A helical minibinder at a helix-and-loop surface of CheY

The surface covered by the binder lay where a helix of CheY, the response regulator of bacterial chemotaxis, met a neighbouring loop and the start of another helix. It was largely nonpolar, with glutamates around its rim and exposed backbone along the loop.

The target sequence was: MTTKRILIIDDDDGVREIIQMCLEVAGGWEVITACCGSDGLDLAQKAQPDAILLDVMMPEMDGATTFKYLQANPETQHIPTILLTAKAKMSEKQQFIQLGVTGVITKPFEAMDLVNQIRTLLQWTE

The starting binder, 87 residues long, was: GEEELERDMEEVYREAKEELEEELGEPVDEEIIEYYYGLAFWLYRNFLEMVKADPSLSKKDKERKKERGLVIFKNFIKFQYLQSLLQ

Predicted structure:
Amino acid sequence: MTTKRILIIDDDDGVREIIQMCLEVAGGWEVITACCGSDGLDLAQKAQPDAILLDVMMPEMDGATTFKYLQANPETQHIPTILLTAKAKMSEKQQFIQLGVTGVITKPFEAMDLVNQIRTLLQWTE
Amino acid sequence: GEEELERDMEEVYREAKEELEEELGEPVDEEIIEYYYGLAFWLYRNFLEMVKADPSLSKKDKERKKERGLVIFKNFIKFQYLQSLLQ
Repeated sequence: MTTKRILIIDDDDGVREIIQMCLEVAGGWEVITACCGSDGLDLAQKAQPDAILLDVMMPEMDGATTFKYLQANPETQHIPTILLTAKAKMSEKQQFIQLGVTGVITKPFEAMDLVNQIRTLLQWTE
Repeated sequence: GEEELERDMEEVYREAKEELEEELGEPVDEEIIEYYYGLAFWLYRNFLEMVKADPSLSKKDKERKKERGLVIFKNFIKFQYLQSLLQ
């Protein structure tokens, strides 16, 4: 079986590195990262990850806008995308799901719970 | 080897604890921080095995990744501790 590849798009260097480590070590996945929405769009197209983990609150181009561009591009619209968001009310989570994201993970999160939530949302067995 | 790993991670624990206590203005909950230290230790050890097994890395690159990993897992302990307070 080929190793899954996840693209993390998050502008917080510290959080991005922690998530990457957790997914690589505990998840056994290949991880690539982008520090902003625009770099994430380029990398999603070039690297064709199996999934995208996308932070909502980013300066200049937020995660919702980034997701809309991913959906508008035929070369990336197929890639399942999970949003990371803080302080999401149930109504806000429903709005994101209606946009077509595969799932929403709320902060705060525990590292092992994050891996398990990703597996559940993407229906990955490893 | 194993003695160096233990010594390095004890330093990581001490630094994470000191930084958390300074930021919070109060002592940490020992059960909580020790739980996340245990996870960090396990994660870092496995990270080191991945680095050791990577044939594309020079000796210098491996050492740099080891040093960077200590910083990352110090921040892991702090991040997870703070997240646990938010429930």

From the binder's second helix, Trp42, Leu43 and Met50 rested on CheY Val25, Phe47 met CheY Met21, and Tyr36 hydrogen-bonded to CheY Glu110. The third helix laid Ile72, Phe73, Phe76 and Phe79 across the nonpolar patch. Its Arg68 formed a salt bridge with CheY Glu17, while its Gln80 and Gln83 bonded to the backbone of CheY Phe109.

All structures and binding outcomes described here were computational predictions, and none came from an assay. Each candidate was made by mutating the best binder so far, called the baseline, and was compared with it.

With Tyr44Met, in the second helix, predicted affinity increased. Neither the tyrosine nor the methionine kept a lasting contact with CheY, so the contacts did not explain the gain. An indirect effect on the binder's own packing was one possibility. This candidate became the baseline.

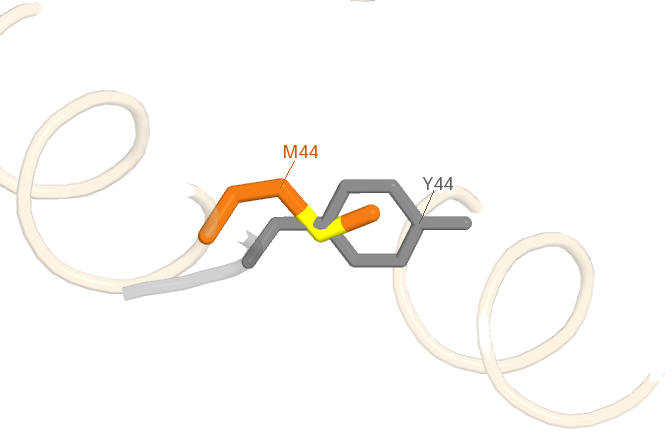
Tyr44Met is shown with the old side chain in gray and the new one in orange; target residues, blue in the close-ups, are too distant to be drawn here. Throughout, dashed lines are the polar contacts of just the one model drawn; the text counts only contacts that most of the models share.

Ile72Val and Gln80Met, made together in the third helix, left the modelled interaction much weaker. Ile72 had lain against CheY Ile18 and Met21, and Gln80 had bonded to the backbone of CheY Phe109 and Ala111, but the candidate could not be placed reliably on the target. Valine shortened a nonpolar side chain and methionine removed a hydrogen-bonding amide. Their effects could not be separated, and neither was kept.

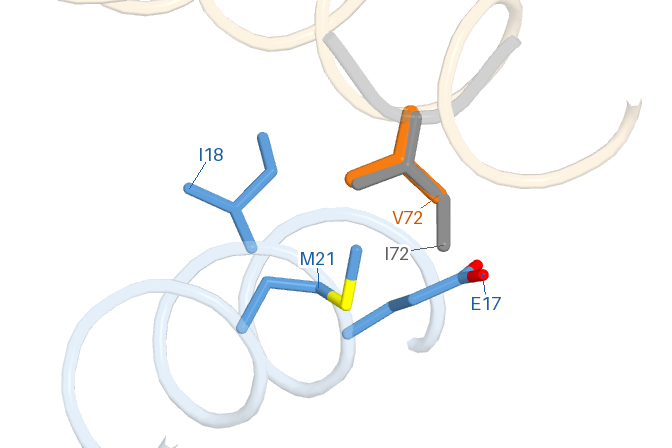
Ile72Val is shown with CheY Glu17, Ile18 and Met21.

Gln80Val alone was predicted to be strongly deleterious. Where the glutamine had reached the backbone of CheY Phe109 and Ala111, the valine gave no dependable bound arrangement. Short, branched near the backbone and poorly suited to helices, it probably could not span the gap to the target's loop. Gln80 was retained.

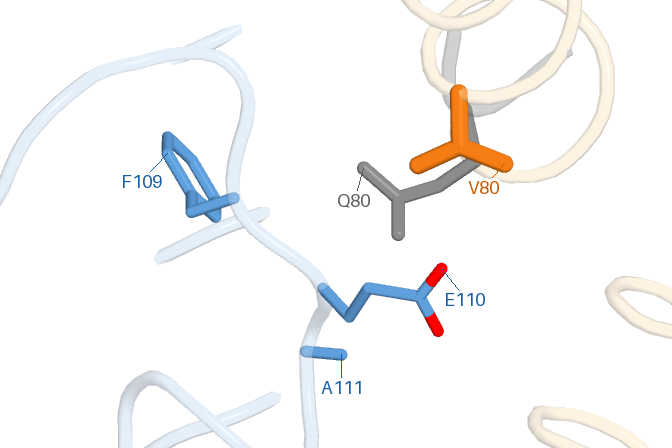
Gln80Val, laid onto the baseline's pose, is shown with CheY Phe109, Glu110 and Ala111.

The candidate carrying Phe73Thr, in the third helix, was expected to be a much stronger binder. Threonine touched CheY Met21, as phenylalanine had, and the gains appeared on the binder's second helix. Relative to the baseline, Trp42 and Asn46 picked up contact with CheY Val25, and Leu43 with CheY Cys22. Removing a bulky ring may have let that helix settle closer to the target. The mutation joined Tyr44Met in the baseline.

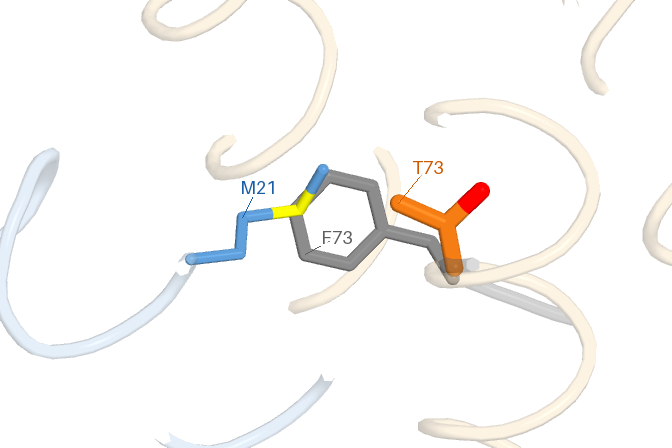
Phe73Thr is shown beside CheY Met21.

Ile72Tyr lowered predicted affinity sharply. The isoleucine had fitted against Glu17, Ile18 and Met21 on the CheY helix, whereas the tyrosine candidate had no well-defined position on the target. A long, rigid ring with a polar tip probably did not fit the space used by a compact aliphatic group, and the mutation was dropped.

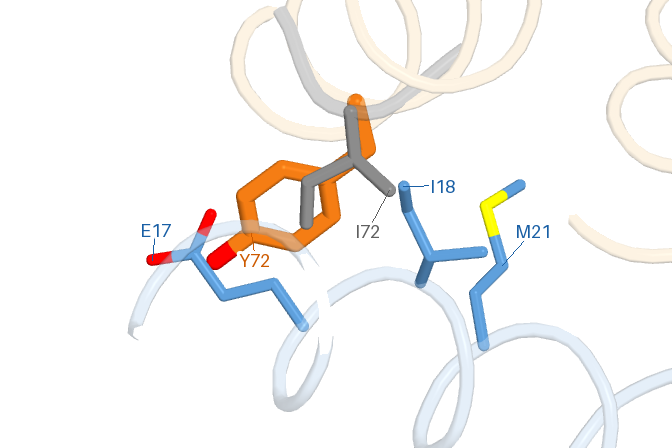
Ile72Tyr is shown with CheY Glu17, Ile18 and Met21.

With Ile72Met, the modelled interaction became far weaker. Methionine still met CheY Glu17 and Met21 but no longer engaged Ile18. New contacts, from binder Leu43 to CheY Met112 and from binder Gln87 to CheY Pro108, did not compensate. The result suggested that this site depended on shape as well as nonpolar character, and isoleucine stayed.

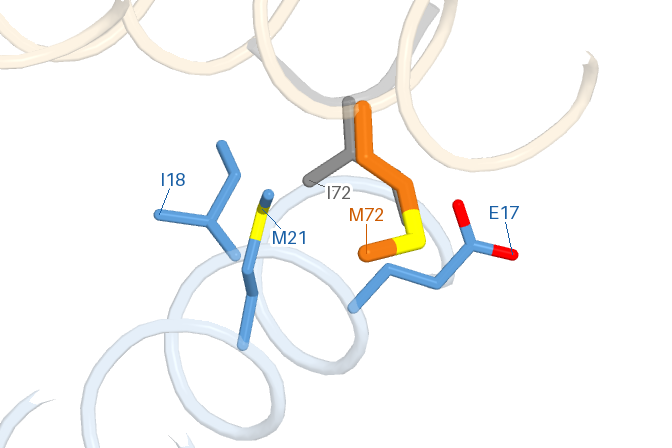
Ile72Met appears alongside CheY Glu17, Ile18 and Met21.

Gln80Arg gave a candidate expected to be a much weaker binder. In this baseline, Gln80 lay against CheY Glu110 and hydrogen-bonded both to it and to the backbone of Ala111. With arginine, no trustworthy complex emerged. A nearby glutamate was thus no guarantee that a positive charge would help, perhaps because the long, charged side chain was hard to accommodate so close to the target's backbone. The baseline stood.

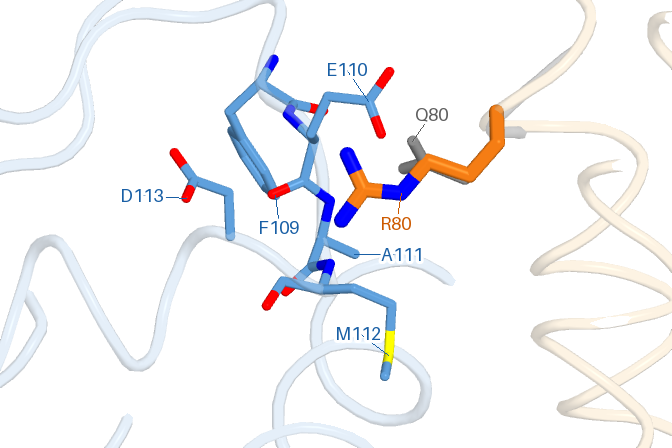
Gln80Arg, laid onto the baseline's pose, is shown with CheY residues Phe109 through Asp113.

The combination of Phe47Pro and Gln80Met was predicted to be highly deleterious. Phe47, in the second helix, had covered CheY Met21 and Val25, and Gln80 had bonded to CheY Glu110 and Ala111. The candidate's placement was too uncertain to assign new contacts. Proline lacks a backbone amide hydrogen and could have distorted the helix, but neither mutation was tried alone, so the loss could not be apportioned. Both were set aside.

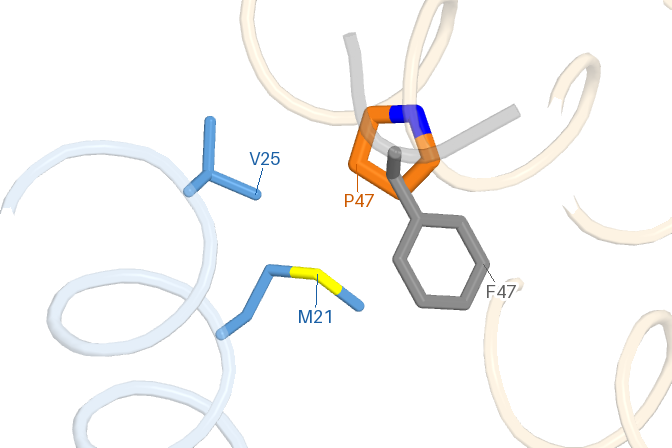
Phe47Pro is shown with CheY Met21 and Val25.

For Ile72His, predicted affinity was far lower. Histidine touched CheY Glu17 and made a hydrogen bond to it, but gave up the isoleucine's contacts with CheY Ile18 and Met21. Binder Phe47 also lost contact with CheY Val25. A polar bond at the rim appeared to be a poor exchange for nonpolar packing, and the baseline was unchanged.

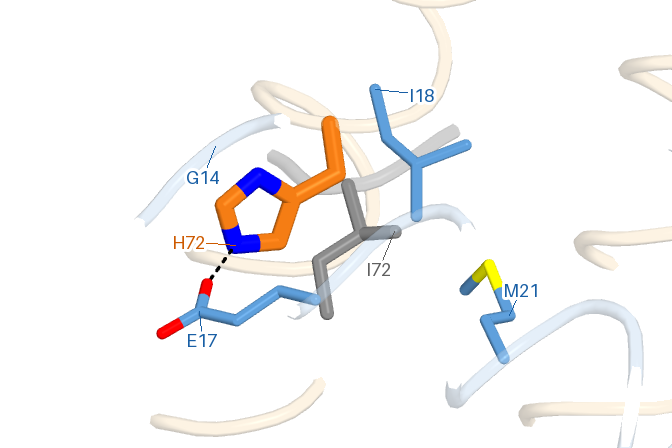
Ile72His is shown among CheY Gly14, Glu17, Ile18 and Met21.

Leu43Phe, in the second helix, greatly weakened the modelled interaction. Leucine had nestled among CheY Met21, Cys22 and Val25, and with phenylalanine the binding geometry became uncertain. Since both side chains were hydrophobic, the likelier difficulty was the size and flatness of the ring. Leucine was kept.

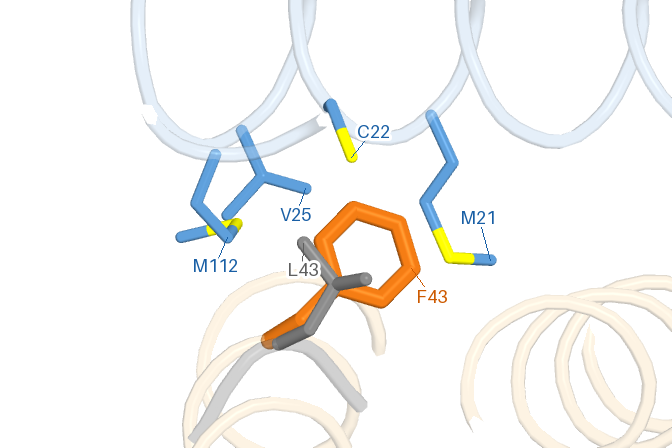
Leu43Phe, laid onto the baseline's pose, is shown with CheY Met21, Cys22, Val25 and Met112.

When Phe76Trp was paired with Gln83Thr in the third helix, predicted affinity decreased steeply. Phe76 had bridged CheY Cys22, Ala111 and Met112, whereas tryptophan met only Ile18. Threonine preserved the glutamine's contact with CheY Pro108 but not its bond to the Phe109 backbone. Elsewhere, binder Tyr36 lost its bond to CheY Glu110, and binder Trp42 and Phe79 parted from CheY Ala26 and Phe109, respectively. The larger ring, the shorter polar side chain or both could have been responsible, and neither was carried forward.

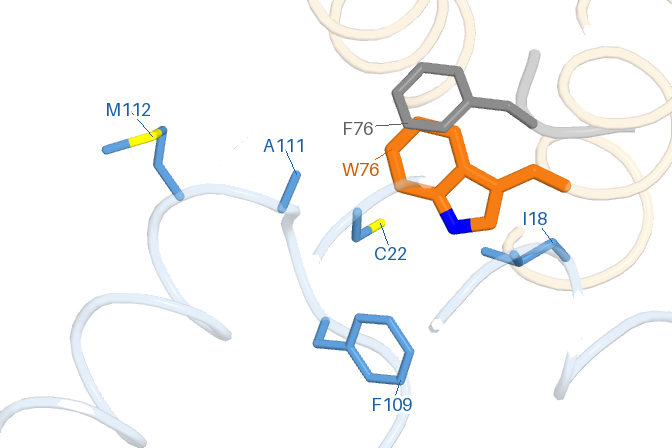
Phe76Trp is shown with CheY Ile18, Cys22, Phe109, Ala111 and Met112.

Phe76Tyr was predicted to be about neutral. The ring stayed on CheY Cys22, exchanged Ala111 and Met112 for Ile18, and added a hydrogen bond to the target's backbone at Phe109. Binder Tyr35 replaced Tyr36 as a bonding partner of CheY Glu110, which binder Leu39 now touched as well. Binder Phe79 reached CheY Lys107, while binder Met50 left CheY Val25. Gains and losses seemed to cancel, and the baseline kept phenylalanine.

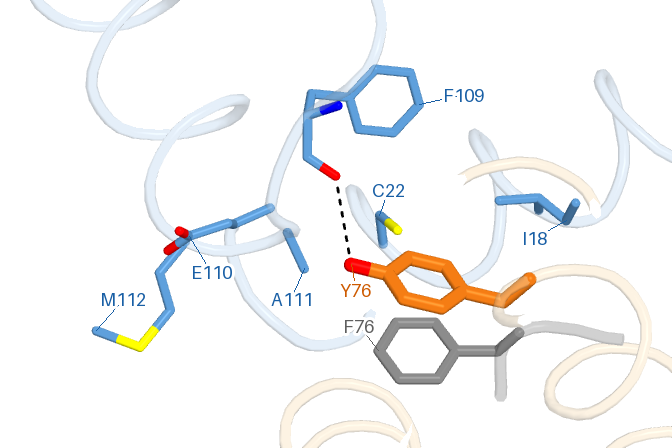
Phe76Tyr is shown with CheY Ile18, Cys22 and Phe109 through Met112.

Gln80Phe left predicted affinity essentially unchanged. The glutamine's hydrogen bonds to CheY Glu110 and Ala111 gave way to packing of the ring against CheY Phe109 and Ala111. Binder Gln87 gained contact with CheY Pro108, and binder Phe79 lost contact with CheY Phe109. Hydrogen bonding at this position therefore appeared replaceable, provided that the substitute fitted well against the loop. With no clear advantage, the mutation was not adopted.

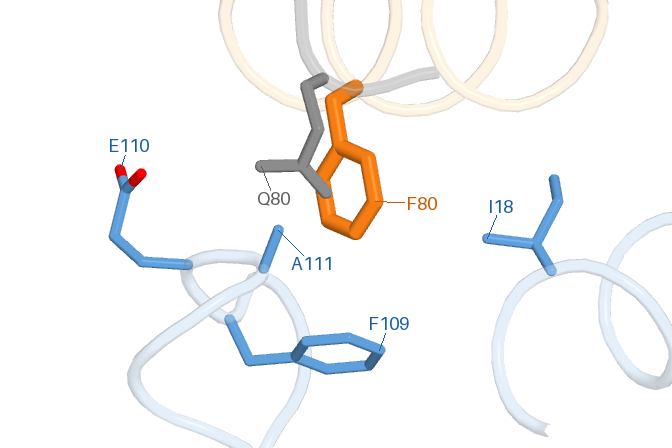
Gln80Phe is shown with CheY Ile18, Phe109, Glu110 and Ala111.

Glu49Lys in the second helix and Ser84Arg in the third together made the modelled interaction stronger. Neither original residue had a persistent contact with CheY, nor did the new lysine, and the arginine only grazed CheY Glu110. Binder Leu43 extended its contacts to CheY Met112. Both mutations made an acidic binder less negative, which may have suited a site bordered by glutamates, although neither could be credited individually. Both entered the baseline.

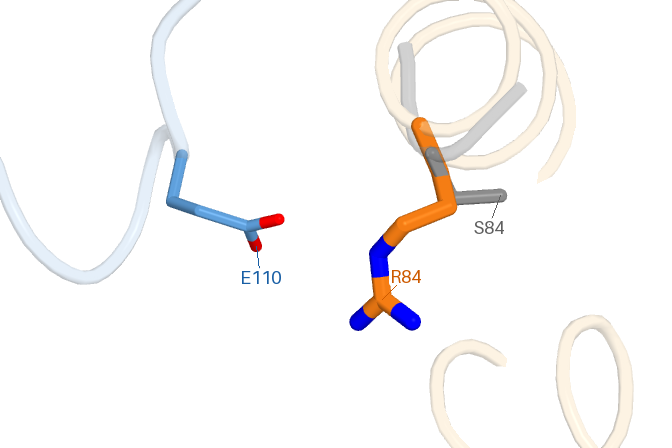
Ser84Arg is shown near CheY Glu110.

With Tyr36Arg, in the second helix, the candidate was expected to be a far weaker binder. Tyrosine had both leaned on CheY Glu110 and hydrogen-bonded to it, and arginine formed a salt bridge there instead. Meanwhile, binder Leu43 lost CheY Met21, and binder Phe76 lost CheY Ile18 and Met112. The charge pair at the edge apparently came at the expense of packing in the centre, and tyrosine remained.

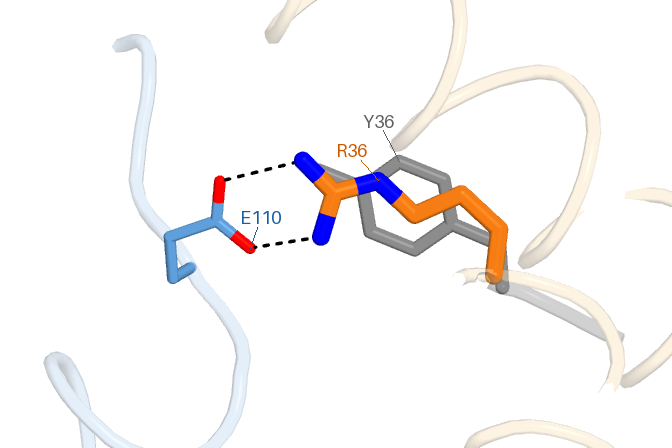
Tyr36Arg is shown beside CheY Glu110.

Leu43Gly caused a large decrease in predicted affinity. Leucine had contacted CheY Met21, Cys22, Val25 and Met112, and without it the binder found no convincing seat. Glycine probably left a cavity and may also have loosened the helix. Taken with the phenylalanine result, this pointed to a site suited to a medium-sized aliphatic group. The mutation was discarded.

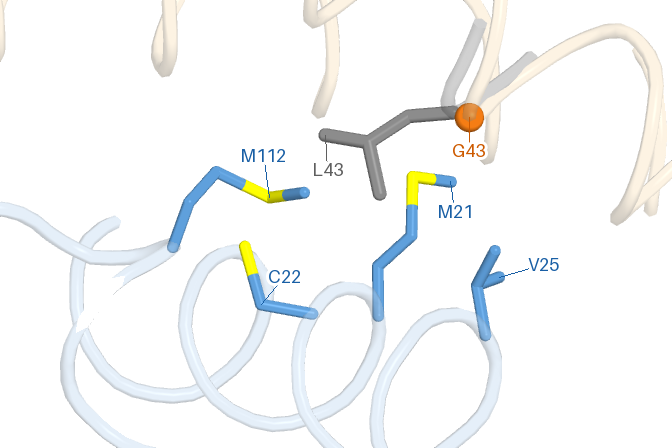
Leu43Gly, laid onto the baseline's pose, is shown with CheY Met21, Cys22, Val25 and Met112.

Phe76Asn and Leu86Val, both in the third helix, were jointly predicted to be strongly deleterious. Phenylalanine had spanned CheY Ile18, Cys22, Ala111 and Met112, of which asparagine retained only Ile18. Leu86 had merely brushed CheY Pro108, and valine made no regular contact. Binder Gln80 also lost its hold on CheY Glu110 and Ala111. Removal of the central ring was a plausible cause, but the pairing left this unproven. Neither mutation was retained.

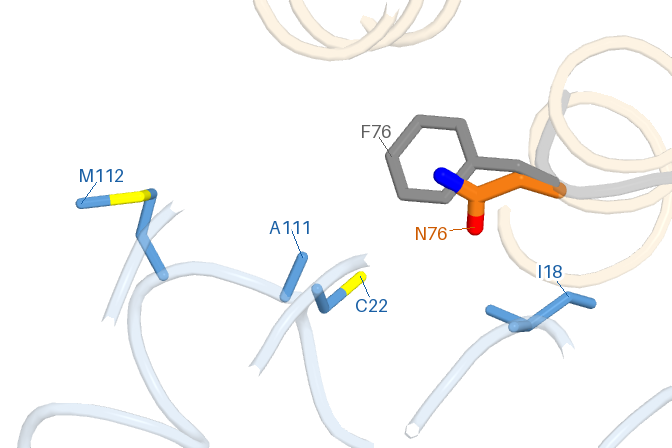
Phe76Asn is shown with CheY Ile18, Cys22, Ala111 and Met112.

After Arg68Asn, in the third helix, the modelled interaction was about as strong as before. The arginine's salt bridge with CheY Glu17 disappeared, and asparagine formed no lasting contact in its place. The bridge probably contributed little, as is common for charge pairs exposed to water. The baseline kept Arg68.

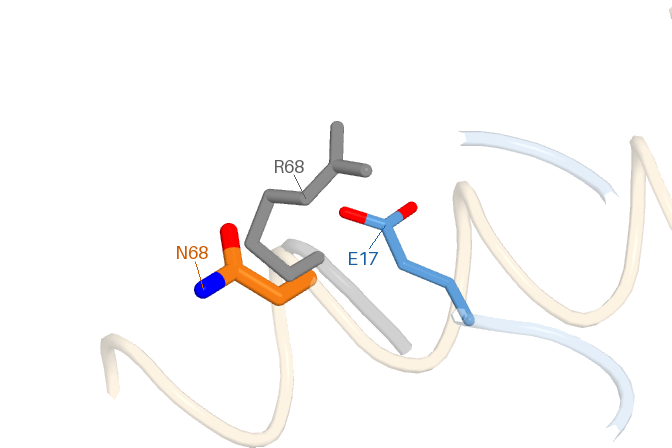
Arg68Asn is shown with CheY Glu17.

The best design overall combined Tyr44Met, Glu49Lys, Phe73Thr and Ser84Arg. It was expected to be a much stronger binder than the starting design, and its interface was modelled with confidence.

Its sequence was: GEEELERDMEEVYREAKEELEEELGEPVDEEIIEYYYGLAFWLMRNFLKMVKADPSLSKKDKERKKERGLVITKNFIKFQYLQRLLQ

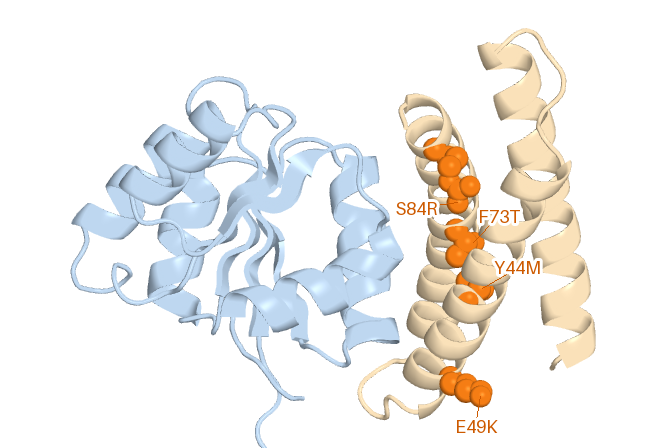
The whole final complex is shown with CheY in pale blue, the binder in pale orange and the side chains that differ from the start as orange spheres.

Taken together, the predictions favored a closely fitted nonpolar core over CheY Ile18, Met21, Cys22, Val25, Ala111 and Met112. On the binder, this meant leucine at position 43, isoleucine at 72 and phenylalanine or tyrosine at 76, with Trp42, Phe47, Met50 and Phe79 completing the contact surface. The smaller threonine was preferred to phenylalanine at 73. Along the target's loop, the models favored tyrosine over arginine at binder position 36 and accepted either a hydrogen-bonding glutamine or a well-packed phenylalanine at 80, while Gln83 supplied a further bond to the backbone. Outside the core, they favored methionine at 44 and the pairing of Lys49 with Arg84, and were largely indifferent to the salt bridge from position 68.

The predictions argued against phenylalanine or glycine at 43, tyrosine, methionine or histidine at 72, and valine or arginine at 80. Proline at 47, valine at 72, tryptophan or asparagine at 76, methionine at 80 and threonine at 83 were also suspect, though seen only in paired mutations. More generally, they disfavored gaining a hydrogen bond or salt bridge at the rim when the price was the fit of the nonpolar centre.